Mutating a nanobody against an acylphosphatase-like protein

The starting design was a nanobody (VHH) modelled against a helix and the neighbouring strands of an acylphosphatase-like domain-containing protein from Ignisphaera aggregans. All structures and binding outcomes here were computed, and none was tested by experiment.

Target sequence: MMCLKIYIKGVVKGVGYLAYIYIQAERLSIKGYARYFSDDIVEVVAIGSEDTVSRFVDRLRFHDTMAIVNNIEINKCSDIALTNVESFEIYFS

Starting nanobody: EVQLVESGGGVVQPGGSLRLSCVASRITVSNKTMAWYRQTPGNQRDWLATIFFIGFKVYADSVKGRFTVSRDNAKNTVYLQMNSLRPEDTALYYCRDFSYDYWGQGTLVTVSS

Predicted structure:
Amino acid sequence: MMCLKIYIKGVVKGVGYLAYIYIQAERLSIKGYARYFSDDIVEVVAIGSEDTVSRFVDRLRFHDTMAIVNNIEINKCSDIALTNVESFEIYFS
Amino acid sequence: EVQLVESGGGVVQPGGSLRLSCVASRITVSNKTMAWYRQTPGNQRDWLATIFFIGFKVYADSVKGRFTVSRDNAKNTVYLQMNSLRPEDTALYYCRDFSYDYWGQGTLVTVSS
């Protein structure tokens, strides 16, 4: 199992990007969440097999929304509470 | 059609080093998430390392500190530098591009005295 915390900077608010991320997470059986970290940053936590997490991360840059992804930063998860997540959630606020 | 060709395998003594290569055709590796796997007979492929398209690298605990994944965009090649090799590293090694569901023939690494 792999757990990554990902920050996506760009034009990401109000353009359908969180919904796109949710759909990809559901298709790949990714657990975790996506939320607005700020007006121009989305925070994503992705938990799954190494294969599916790798595919999921690759899809964060290839989307069919009006989003513009300028930068992606990836780190390993450090929060032990994330190991109990059983679904993928999105938070609009 | 996209092909990934692994090479650089061979026979090496315990404690030795090998550098594996993965040459891509019909795609560029420069903006791809690429990974290395290995397989022993009768077992599933085990993930070893991923190099993400932005250059971030993640390793399986079993190889962390001994193996290094890297990319040379000019040669359209991904590498796996394997140091401090052990008999349990004996396997068929594969690279992967997550845009496609292909497994090549791999390159055989044998670690024995």

Residues are numbered sequentially along each chain, not by an antibody scheme. The nanobody's CDR2 laid F52, F53, I54 and F56 across a largely hydrophobic patch that included target L4, V57, I72 and I74. CDR1 and CDR3 met the polar face of the helix, around target D51, R55, D58 and R61, while framework residue W47 rested on target M2 and E50. Each mutant was made from, and compared with, the best design so far, called the reference.

The first mutant combined F52I and F56L in CDR2, and it ranked worse than the starting design. F52 had lain against target L4, S54, V57 and I74, and F56 against target I74 and N75. The mutant could not be placed reliably on the target. Smaller aliphatic side chains may have covered this surface less well than flat rings, although the pair did not reveal which mutation mattered.

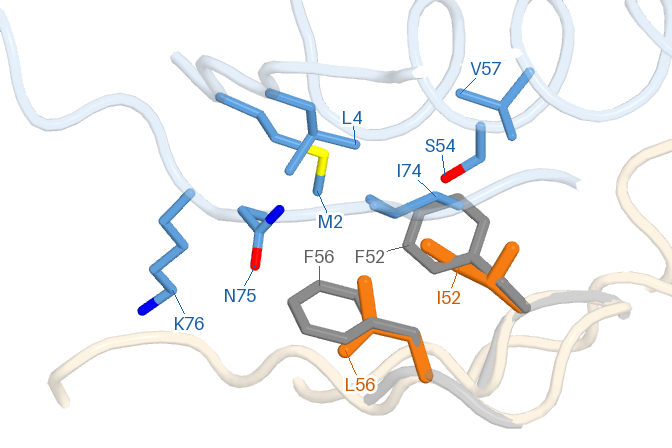
F52I and F56L laid onto the earlier pose near target L4, V57, I74 and N75, with old side chains gray, new ones orange and target residues blue. Dashes in these pictures mark polar contacts in a single prediction; the discussion ignores those that don't recur across predictions.

With D101Y in CDR3, predicted binding was reduced. D101 had formed a salt bridge with target R55, and without it the model found no dependable binding arrangement. Tyrosine can make hydrogen bonds but offers arginine no opposite charge, which may account for the loss.

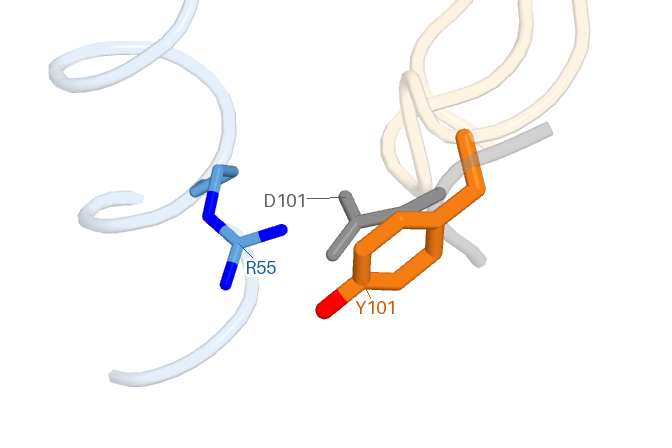
D101Y beside target R55.

Y100R, also in CDR3, scored below the reference. Y100 had made no lasting contact with the target, so the contacts did not explain why the mutant's placement became uncertain. An added positive charge in a loop near target R55 and R61 was one possible cause.

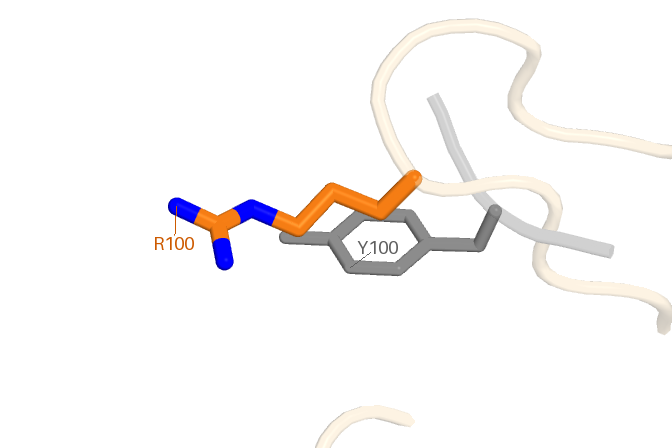
Y100R, with no target residue near enough to be drawn.

The next mutant paired F53Y in CDR2 with R96P in CDR3 and ranked worse. F53 had rested on target V57, D58, R61 and I72. R96 had formed a salt bridge with target D51, while lying close to the like charge of target R55. No clear binding mode emerged. Tyrosine added a hydroxyl at a partly hydrophobic site, and proline removed a charge and restricted the backbone, so either could have been responsible.

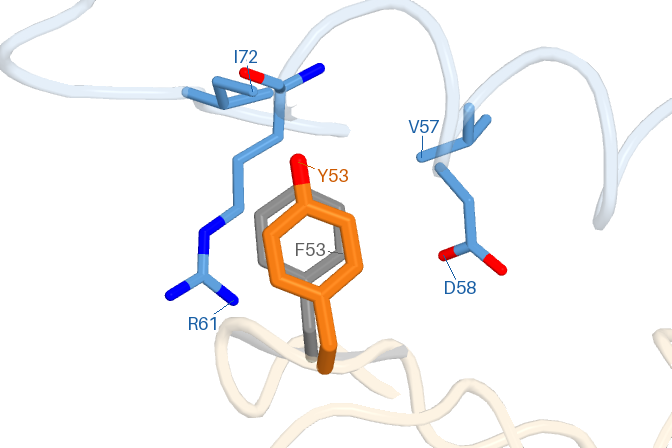
F53Y among target V57, D58, R61 and I72.

N31W in CDR1 reduced predicted binding. N31 had made a backbone hydrogen bond to target R61, and the mutant had no well-defined position on the target. A backbone bond can in principle survive a change of side chain, so the bulky indole may have disturbed the loop's approach.

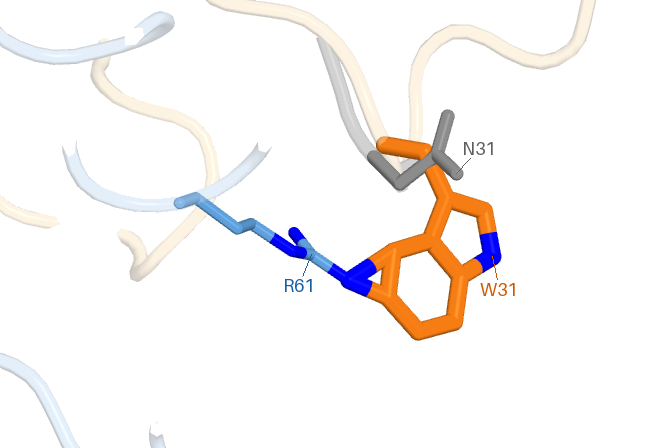
N31W next to target R61.

Together, K32Y in CDR1 and Y100G in CDR3 scored below the reference. K32 had only grazed target R61, and Y100 had no regular partner on the target. The mutant's docking was unreliable, for reasons these sparse contacts did not reveal.

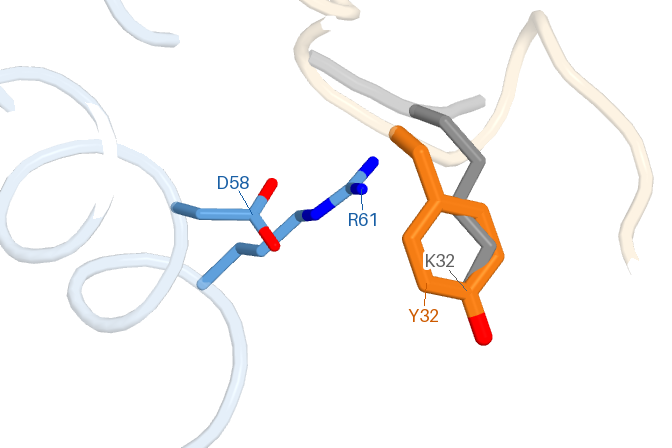
K32Y laid onto the earlier pose near target D58 and R61.

The single CDR2 mutation F52L ranked worse. The phenylalanine had spanned target L4, S54, V57 and I74, whereas the leucine mutant could not be positioned with confidence. Since leucine is also hydrophobic, the result suggested that the size and flat shape of the ring mattered, in agreement with the earlier mutant carrying isoleucine here.

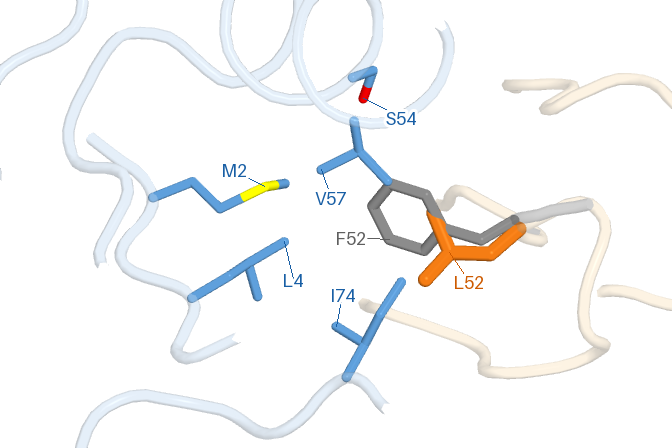
F52L laid onto the earlier pose near target L4, S54, V57 and I74.

For N31S in CDR1 combined with R96L in CDR3, predicted binding was reduced. The reference had the backbone bond from N31 to target R61 and the salt bridge from R96 to target D51, but the mutant gave no trustworthy complex. Leucine cannot pair with a carboxylate, a plausible cause that could not be separated from the effect of the serine.

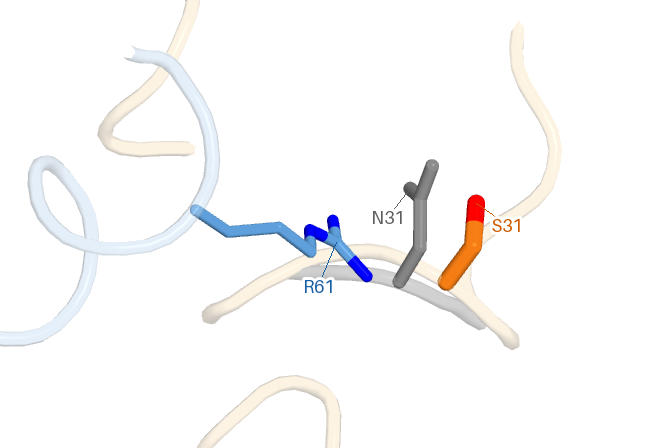
N31S beside target R61.

F53N in CDR2 scored below the reference. The ring had covered target V57 and I72 and lain along target D58 and R61, and with asparagine the binding mode became uncertain. A short polar amide probably supplied too little surface to fill this site.

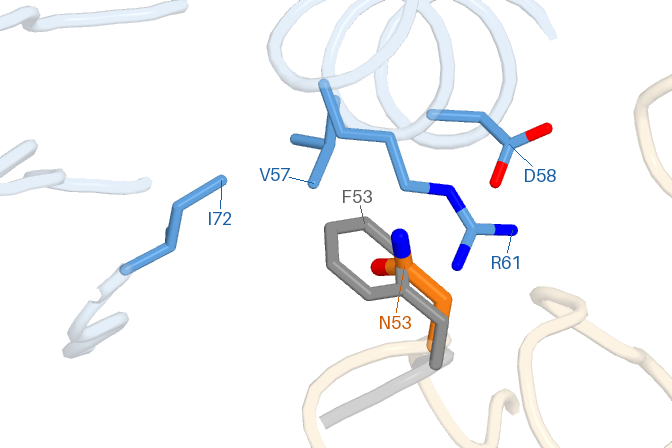
F53N laid onto the earlier pose among target V57, D58, R61 and I72.

The mutant carrying F53W in CDR2 and F98L in CDR3 ranked far better and became the reference. W53 met the same target residues as F53, namely V57, D58, R61 and I72, but with a broader ring. L98 kept the contacts of F98 with target S54 and R55 and gave up the one with target D51. Elsewhere in the nanobody, Y37 now touched target D51 and T50 touched target S54, while the salt bridge from D101 to target R55 disappeared. That bridge was evidently dispensable in this setting. A larger residue at one position and a smaller one at the other may have let the nanobody settle more snugly, but this mutant alone could not divide the credit.

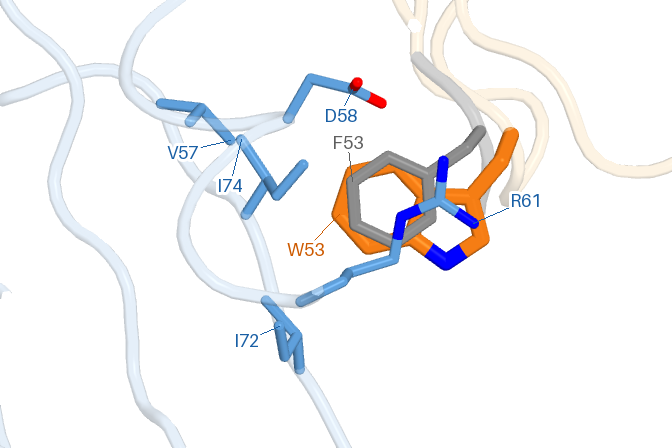
F53W among target V57, D58, R61, I72 and I74.

Made on this new reference, I54F in CDR2 scored far below it. I54 had leaned on target I74, and the phenylalanine mutant had no reliable placement. The longer, rigid side chain may have been hard to accommodate against the target strand, particularly with W53 next to it.

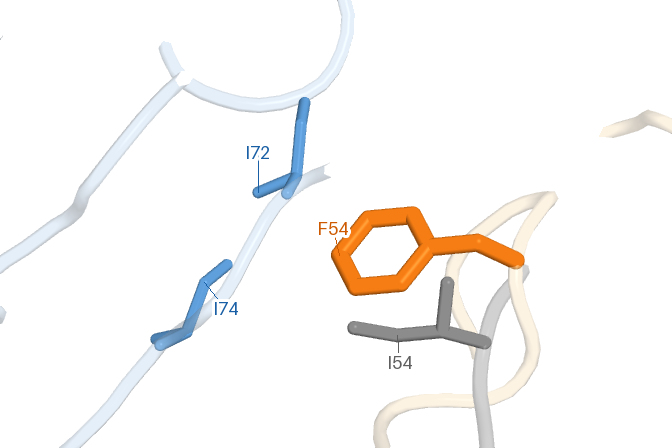
I54F near target I72 and I74.

S99T in CDR3 improved predicted binding and was carried forward. S99 had hydrogen-bonded to target D58 and R61. T99 preserved those bonds and also touched target F62, in the loop after the helix. Threonine keeps the hydroxyl of serine and adds a methyl group, so the gain probably came from extra nonpolar contact at no cost to the polar ones.

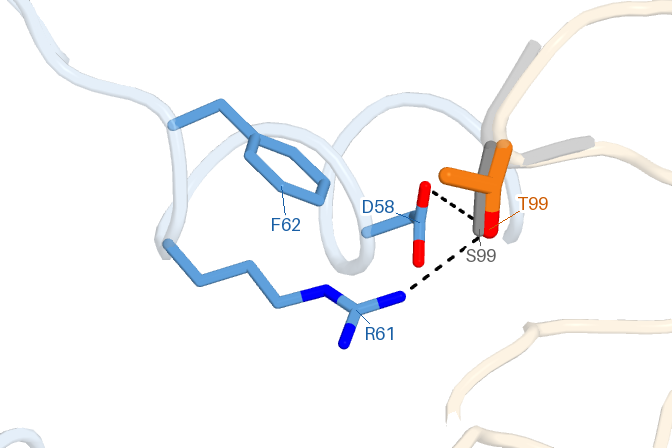
S99T with target D58, R61 and F62.

The reversion W53F in CDR2, with L98 and T99 retained, ranked far worse. In the reference, W53 reached target V57, D58, R61, I72 and I74. F53 kept D58, R61 and I72 but lost V57 and I74, and a hydrogen bond from nanobody N31 to target R61 also vanished. This mutant isolated the tryptophan as an important contributor, probably because its larger ring bridged the helix and strand more fully.

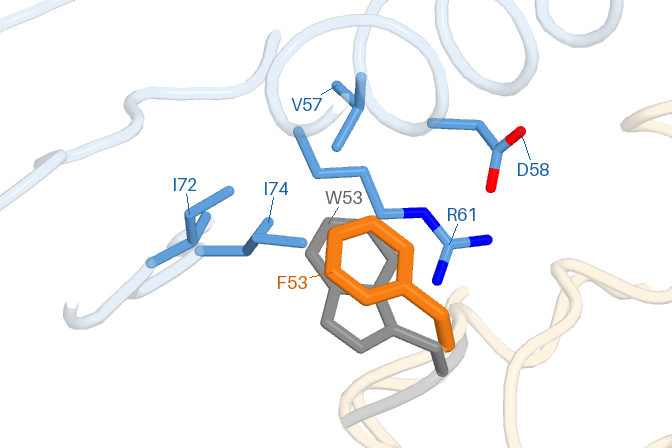
W53F among target V57, D58, R61, I72 and I74.

With T50Y in CDR2, predicted binding was greatly reduced. T50 had sat against target S54 and hydrogen-bonded to it. The mutant could not be docked with any certainty. Tyrosine carries its hydroxyl much farther from the backbone, and its ring probably crowded a spot where the helix came close.

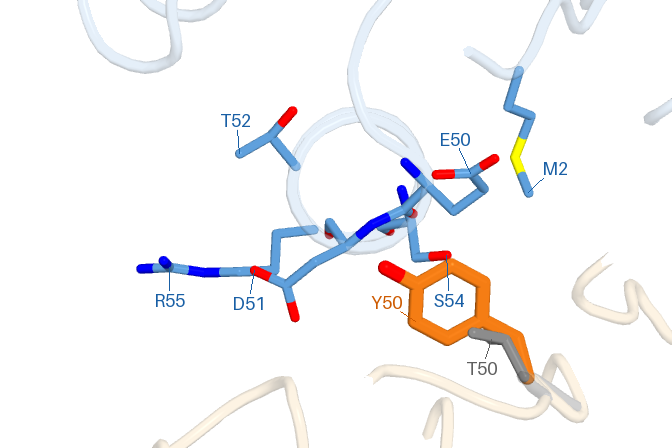
T50Y laid onto the earlier pose near target E50, D51, S54 and R55.

L98P in CDR3 scored far below the reference. L98 had lain along target R55, whose long side chain offers a nonpolar stretch, and the proline mutant adopted no dependable arrangement. Proline has less reach, lacks a backbone NH and limits loop geometry, so it may also have displaced the neighbouring T99.

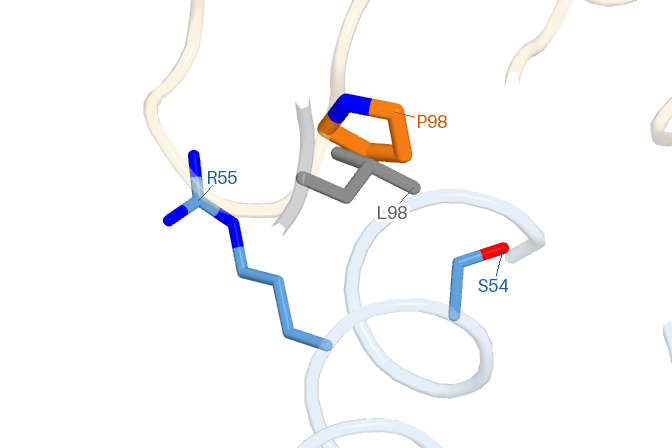
L98P near target S54 and R55.

The CDR2 double mutant W53Y and F56L ranked far worse. W53 had covered target V57, D58, R61, I72 and I74, and F56 had covered target I74 and N75. The modelled complex became unreliable. Shrinking both side chains probably weakened the packing around target I74. This fitted the result for W53F, but left the separate cost of F56L unknown.

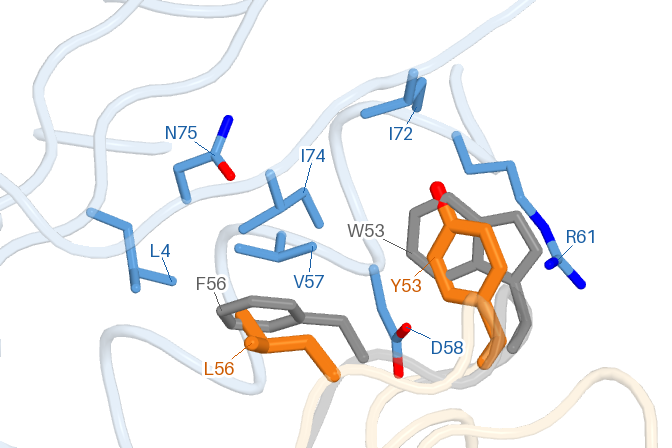
W53Y and F56L near target V57, R61, I72, I74 and N75.

I54N in CDR2 scored above the reference and replaced it. Where I54 had touched the side chain of target I74, N54 formed a hydrogen bond to the backbone of target I72. A strand can expose polar backbone groups even where its side chains are hydrophobic. Taken with I54F, this suggested that the position was better served by a compact hydrogen-bonding residue than by nonpolar bulk.

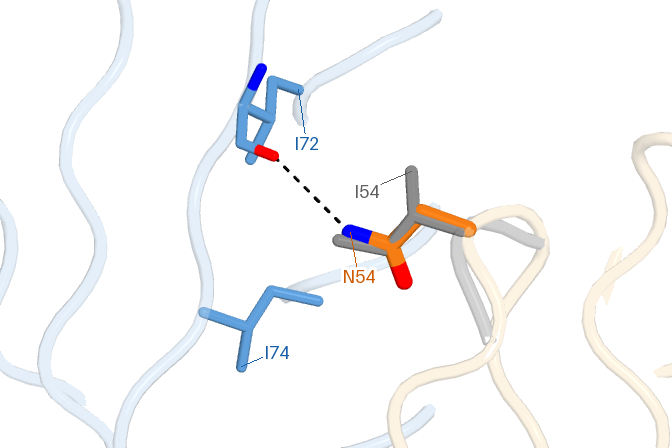
I54N beside target I72 and I74.

With Y100G alone in CDR3, predicted binding was essentially unchanged, and the reference kept its tyrosine. Neither residue made a persistent contact with the target. This hinted that K32Y had been the costly partner in the earlier pair, although the two mutants were built on different references.

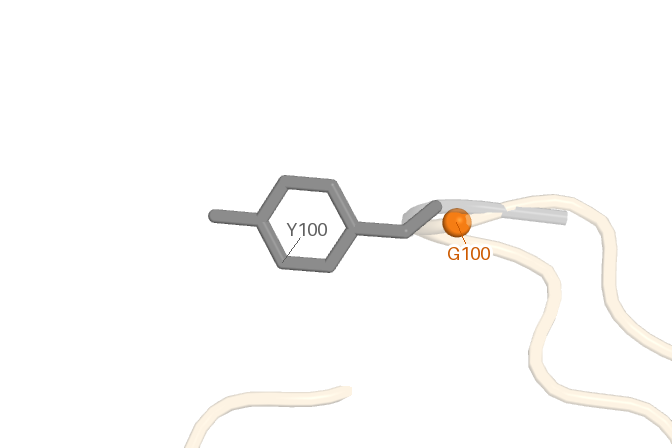
Y100G, with no target residue within drawing range.

The best design overall therefore carried F53W, I54N, F98L and S99T. It ranked far better than the starting design, and its interface was predicted with confidence.

Final nanobody: EVQLVESGGGVVQPGGSLRLSCVASRITVSNKTMAWYRQTPGNQRDWLATIFWNGFKVYADSVKGRFTVSRDNAKNTVYLQMNSLRPEDTALYYCRDLTYDYWGQGTLVTVSS

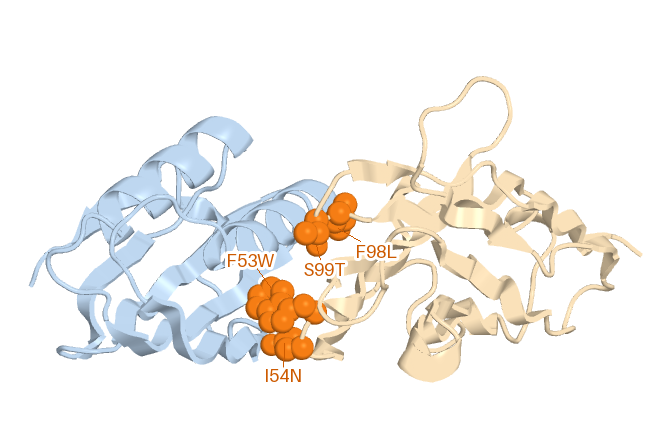
The final complex, with the target pale blue, the nanobody pale orange and the side chains that differ from the start shown as orange spheres.

For this target, the predictions favored broad aromatic side chains over the patch formed by target L4, V57, I72 and I74. The clearest cases were tryptophan at nanobody position 53 and phenylalanine at 52. F56 extended this cover to target N75, although it was never changed alone. Beside these rings, position 54 did best with an asparagine that bonded to the backbone of target I72.

Along the helix, the predictions favored modest side chains with well-placed polar groups: nanobody T50 against target S54, T99 against target D58, R61 and F62, and N31 against target R61. Nanobody L98 lay on target R55, though its own benefit was never isolated. The final model also had nanobody T33 bonding to target D58, and Y37 and R96 engaging target D51, with R96 replaced only in double mutants.

The changes to avoid were smaller side chains at nanobody positions 52 and 53, bulky rings at 31, 50 and 54, and proline at 98. Tyrosine at 101 and arginine at 100 were also unfavorable in the starting design, even though position 100 made no lasting contact and later tolerated glycine.